A loop glutamate, with an aspartate next to it, marks a site on Bacteroidota phosphoribosylpyrophosphate synthetase where acidic loops border hydrophobic side chains on strands and a helix. The starting binder is a 79-residue helical minibinder.

Target: MNNQYNTMVEAVEELKKRGFSQNMSVNEDGKLALTDGKTFPAEEVTLVEYHRFEGETNPSDSSIVYAVETTSGTKGTVVDSYGADGSETTSDFMNKVKQ

Starting binder: SDDDPETRKLARKANKIFRIFTRELERLRKKKGKGDDEDKDRIRKIVADFYENYLNQYRKFLRRRLRRRRRRRRRRRHS

The two are predicted to dock like this:
Amino acid sequence: MNNQYNTMVEAVEELKKRGFSQNMSVNEDGKLALTDGKTFPAEEVTLVEYHRFEGETNPSDSSIVYAVETTSGTKGTVVDSYGADGSETTSDFMNKVKQ
Amino acid sequence: SDDDPETRKLARKANKIFRIFTRELERLRKKKGKGDDEDKDRIRKIVADFYENYLNQYRKFLRRRLRRRRRRRRRRRHS
């Protein structure tokens, strides 16, 4: 079992305590984005770890939390859904980043 | 415009994540009762920050599409 956390909320909270405190996302341009609008291309981002969570009542409610760090030292999390109904934008980005 | 497939996918993703967070928060309320209000407030702030990030992406996406439409109209006038 690769996942150390029982829930998505637990993972985000514990990762925050470990220094991954910035809330981030991958935008439609395929770049990592902070809430203040700053962006980073995949080449400037390292994927430190990730955690998957299966939906208990509906498998389509599955989610994933990525812990990332930029070359500038910014650490944060990206929370995303996964499954057949979504855009692959975030997973495509995470396949390009360093591990 | 607002029927764009990528905009709909972004909105569905945000709603799914919000649903998952809300469900986890409700379970925490039932298990911990009144005495853990600080934990509930902390978790609510995490959820709110995440949901707002997806809304900001959606707003930026709509603004970009509106700007592209205006630029196309200007180019057609000058061509």

All structures and effects described here come from computational prediction, not measurement. Each mutant is built on and compared with the baseline, the best design so far. Substitutions are always in the binder.

## Mutant 1

The model suggests that F to E at position 61 raises affinity. The starting binder has no reliable placement, whereas this mutant docks with the glutamate, on helix 2, near target E28. That pairing of like charges does not explain the gain. The mutant becomes the baseline.

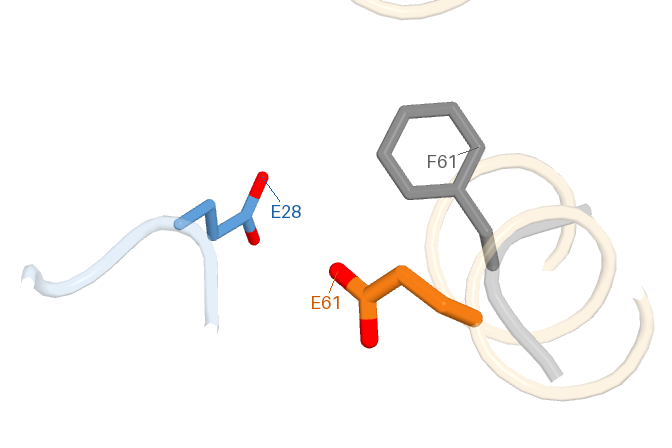
F to E at position 61 near target E28, with the old binder overlaid on the new pose (old side chain gray, new orange, target blue). The close-ups each come from a single predicted structure, whose polar contacts are dashed; only those that persist from model to model count as bonds in the text.

## Mutant 2

Following K to R at position 16, F to M at 50 and Q to I at 57, predicted binding is much stronger. The binder shifts, and position 16 on helix 1 trades a backbone hydrogen bond with target S60 for a salt bridge to D80. On helix 2, position 50 moves from target M8 to V12, and isoleucine nestles against target M24, S25, L34 and T35, a patch the glutamine only grazed. Charge pairing and hydrophobic burial may both contribute; all three substitutions are retained.

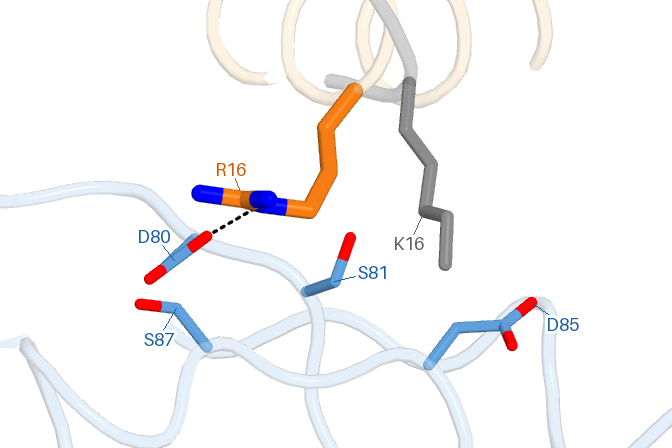
K to R at position 16 near target D80 and S81, with the old binder overlaid on the new pose.

## Mutant 3

Combining K to L at position 13, R to E at 16 and E to D at 61 seems to hurt predicted binding severely. Positions 13 and 16 disengage, giving up salt bridges to target E28 and D80, which probably outweighs the aspartate's new hydrogen bond to target N27. The baseline stands.

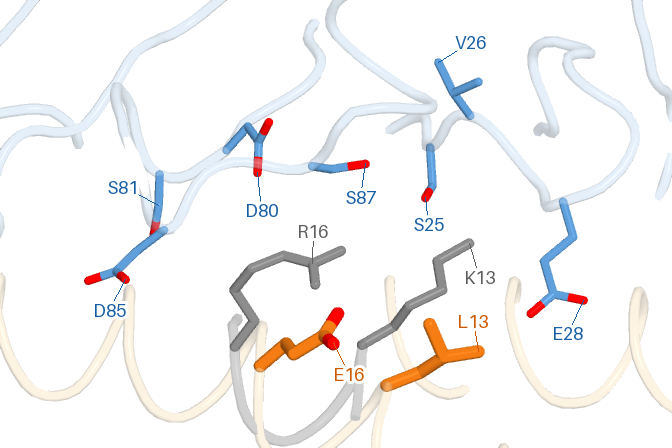
K to L at position 13 and R to E at 16, near target V26, E28 and D80.

## Mutant 4

The sequence containing Y to M at position 54 is predicted to bind more loosely. The helix 2 tyrosine lies against target N23, M24, S25 and V79 and hydrogen-bonds to the backbone of M24 and V79. Methionine only skims this surface, presumably for want of the ring and hydroxyl. Tyrosine stays.

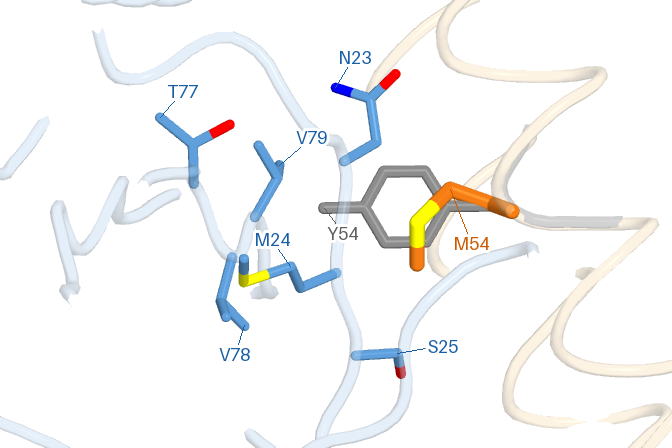
Y to M at position 54, near target N23, M24, S25 and V79.

## Mutant 5

If K to R at position 13, R to Q at 23 and R to N at 27 are introduced, the binder is expected to bind worse. Arginine at 13 preserves the lysine's bonds, and position 27 had little contact to lose. The likeliest cost is the lost salt bridge from position 23 to target D61, although that substitution is not tested alone. None is kept.

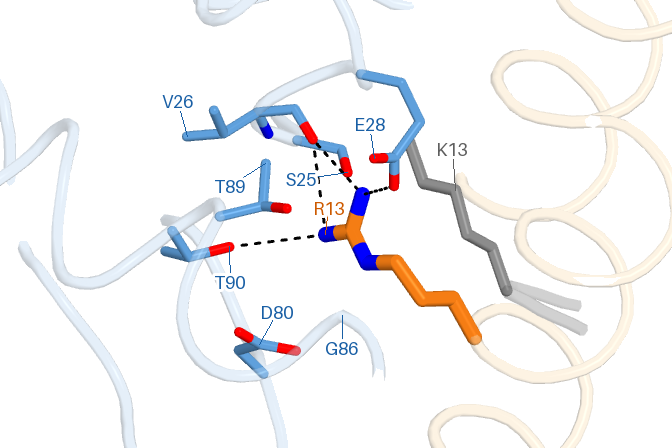
K to R at position 13, near target V26, E28 and G86.

## Mutant 6

In the presence of K to R at position 60, modelled binding appears essentially unaffected. The helix 2 lysine rests against target T35 and D36; arginine hydrogen-bonds to the T35 backbone and reaches G37. Elsewhere, binder R19 loses its salt bridge to target D85. The baseline is unchanged.

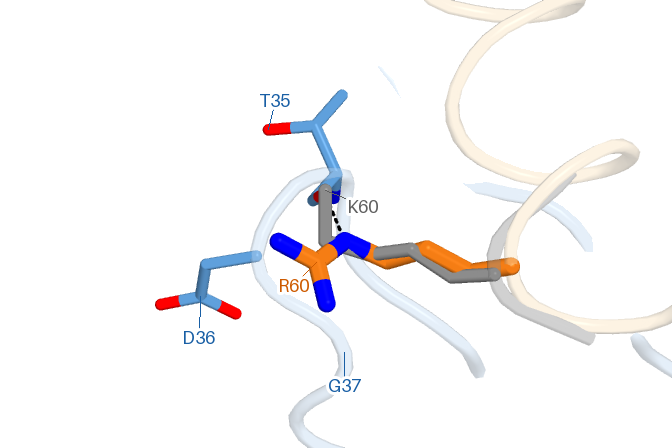
K to R at position 60, near target T35, D36 and G37.

## Mutant 7

The model suggests that N to D at position 53, K to Q at 60 and R to Q at 65 leave affinity about where it was. Aspartate maintains the hydrogen bond to target N23, and glutamine at 60 bonds to the backbone of target T35 and G37. Position 65 loses its salt bridge to target D29, seemingly dispensable in this combination. None is adopted.

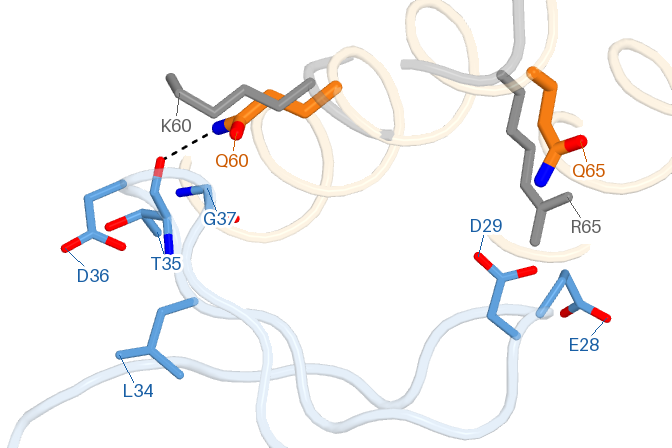
K to Q at position 60 and R to Q at 65, near target D29, T35 and G37.

## Mutant 8

Following R to H at position 27, predicted binding is about as strong as before. Histidine hydrogen-bonds to target E56, which arginine merely brushed. An added hydrogen bond may only repay the cost of displacing water, and the baseline stays.

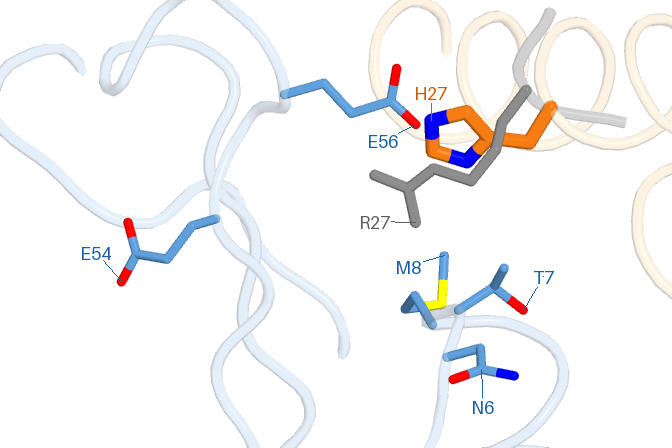
R to H at position 27, near target T7, E54 and E56.

## Mutant 9

Together, R to L at position 42, I to V at 57 and R to K at 68 seem to hurt modelled binding greatly, leaving no dependable placement. In the baseline, which is kept, the arginines pair with target E13 and D29, and the isoleucine covers the patch around target M24 and L34. Lost charge or shorter side chains could be responsible, but their shares cannot be separated.

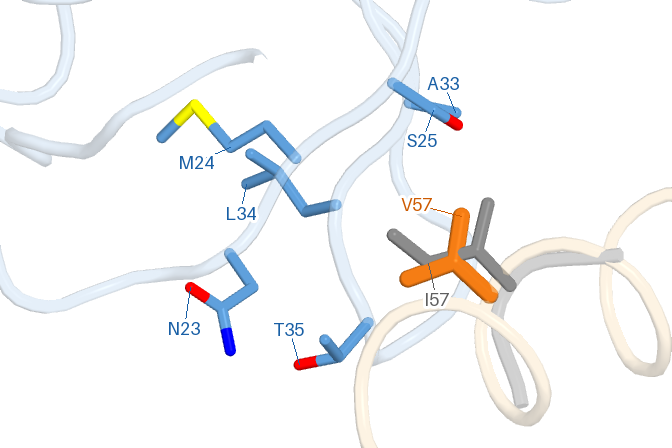
I to V at position 57, near target M24, S25, L34 and T35.

## Mutant 10

The sequence containing K to L at position 13 and I to E at 17 is predicted to bind far more loosely and no longer docks convincingly. Leucine cannot reproduce the lysine's bonds to target E28 and the V26 backbone, while glutamate puts a charge where isoleucine met target V79. Either could be costly, and both are discarded.

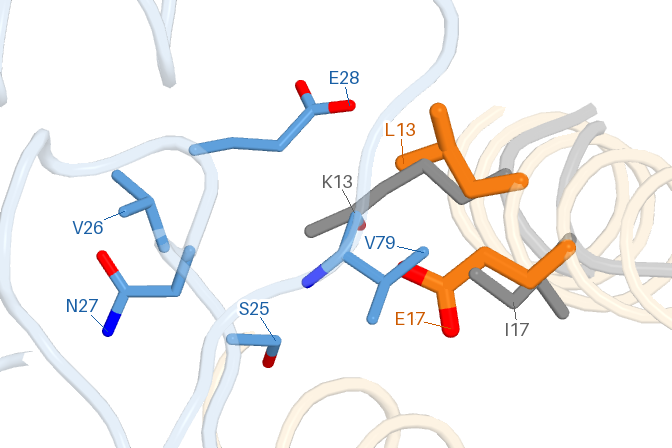
K to L at position 13 and I to E at 17, near target V26, E28 and V79.

## Mutant 11

If K to R is introduced at both positions 9 and 60, the binder is expected to bind about equally well. Position 9, previously unengaged, gains a salt bridge to target E28, and position 60 bonds to the backbone of target T35. Binder R19 and R65 lose their bridges to target D85 and D29, perhaps offsetting this. The baseline holds.

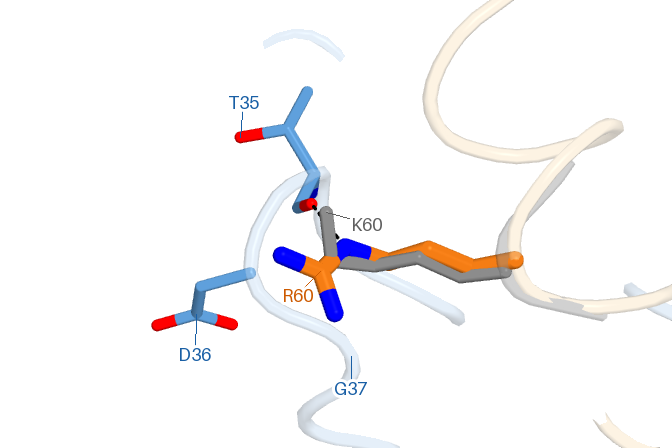
K to R at position 60, beside target T35, D36 and G37.

## Mutant 12

In the presence of E to K at position 61, predicted binding appears sharply diminished, and no credible complex emerges. The glutamate sits against target N27 and close to D29, so charge alone would seem to favor lysine. The contacts do not explain the result, and glutamate remains.

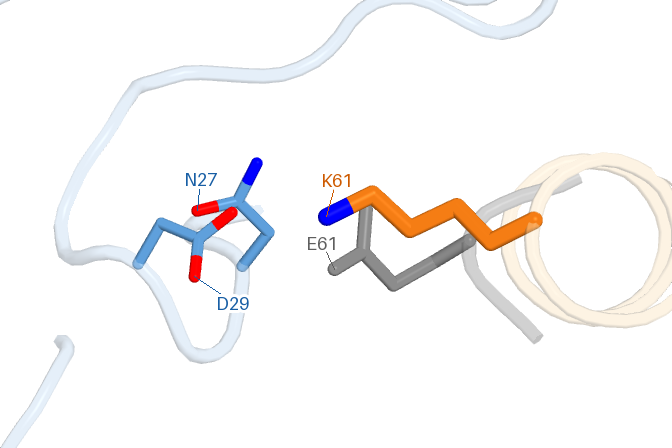
E to K at position 61, near target N27 and D29.

## Mutant 13

The model suggests that E to K at position 6 and K to R at 9 increase affinity. Neither helix 1 position had a lasting contact before. Both now lean on target E28, with salt bridges from the lysine to target D29 and from the arginine to E28. Since arginine at 9 brought no net gain in mutant 11, the benefit may depend on the charge reversal at 6. Both enter the baseline.

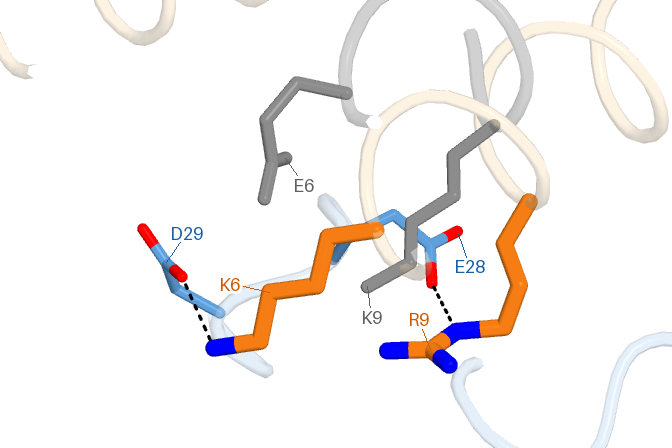
E to K at position 6 and K to R at 9, near target E28 and D29.

## Mutant 14

Following I to E at position 43 and K to R at 60, computed binding is roughly as strong as before. Glutamate meets target V9 more fully than isoleucine did but approaches the acidic E10 and E13, effects that may cancel. Arginine keeps the lysine's backbone hydrogen bond to target T35. Neither is retained.

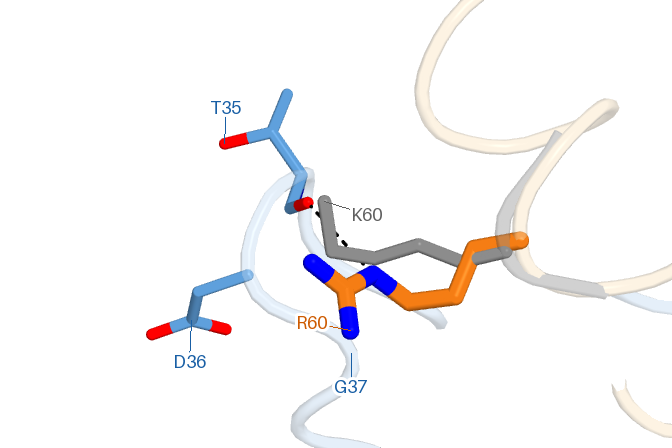
K to R at position 60, alongside target T35, D36 and G37.

## Mutant 15

The combination of K to N at position 13, I to E at 17 and E to Y at 61 seems to hurt predicted binding badly. The binder shifts, positions 13 and 61 release target V26 through E28, and position 17 scarcely reaches target V79. Binder K6 and R9 also lose their salt bridges, suggesting a broad retreat from the acidic loop. The baseline is kept.

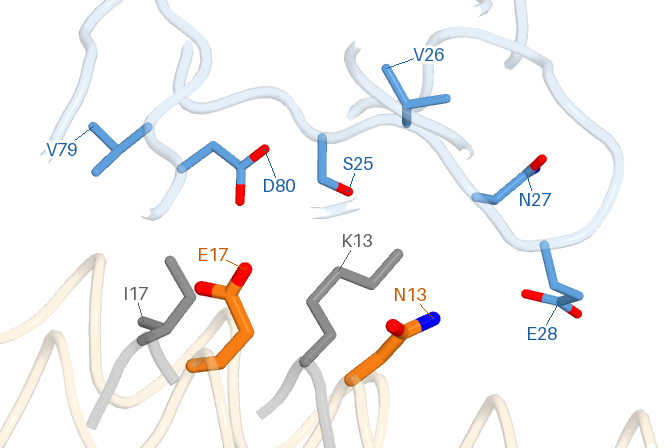
K to N at position 13 and I to E at 17, near target V26, E28 and V79.

## Mutant 16

The sequence containing I to V at position 46, E to I at 52 and R to M at 69 is predicted to bind about as tightly as the baseline. Valine still meets target E13 but no longer V9, while positions 52 and 69 make no persistent contact before or after. None is carried forward.

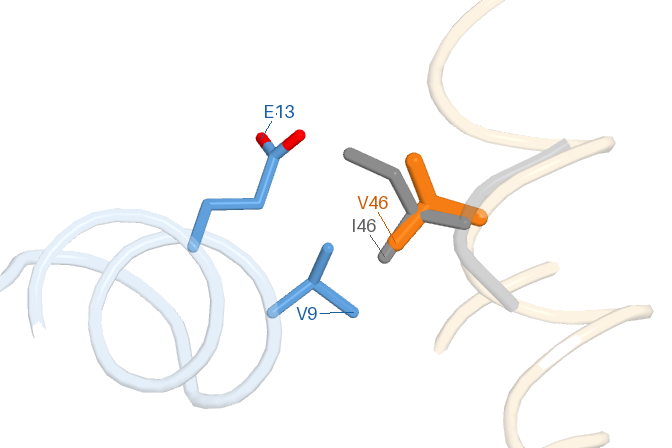
I to V at position 46, near target V9 and E13.

## What the predictions favor

The best design is mutant 13, with a confidently modelled interface and far better predicted binding than the start. It differs from the start by K6, R9, R16, M50, I57 and E61.

Final binder: SDDDPKTRRLARKANRIFRIFTRELERLRKKKGKGDDEDKDRIRKIVADMYENYLNIYRKELRRRLRRRRRRRRRRRHS

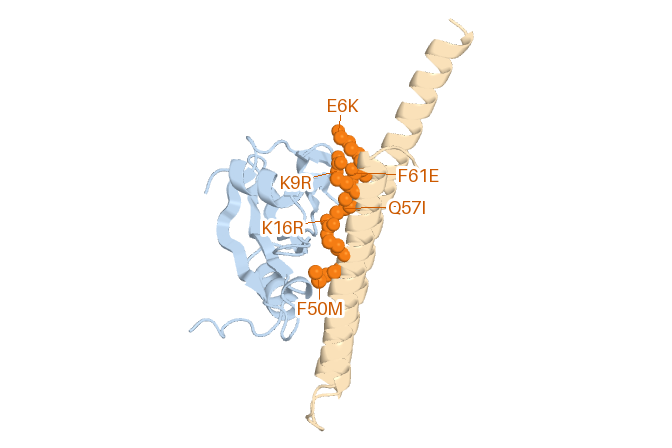
The final complex, with the target pale blue, the binder pale orange and substituted side chains as orange spheres.

The predictions favor basic side chains along helix 1: binder K6, R9 and K13 facing target E28 and D29, binder R16 facing target D80, and binder R19 and R23 near target D61. They also favor a hydrophobic center, with binder I17 and I20 on target V79, binder M50 on target V12, and binder I57 on target M24 and L34. These preferences are inferred from contacts and grouped substitutions. Single substitutions support tyrosine at 54, which both packs and bonds to the target backbone, and glutamate at 61, despite its acidic surroundings.

Binder positions 27, 43, 46, 52, 53, 60, 65 and 69 appear to allow some variation. The predictions argue against methionine at 54 and lysine or phenylalanine at 61. With less certainty about the individual cause, they also argue against removing positive charge at 13, 16, 23 or 42, shortening the side chain at 57 or 68, and placing an acid at 17 against target V79.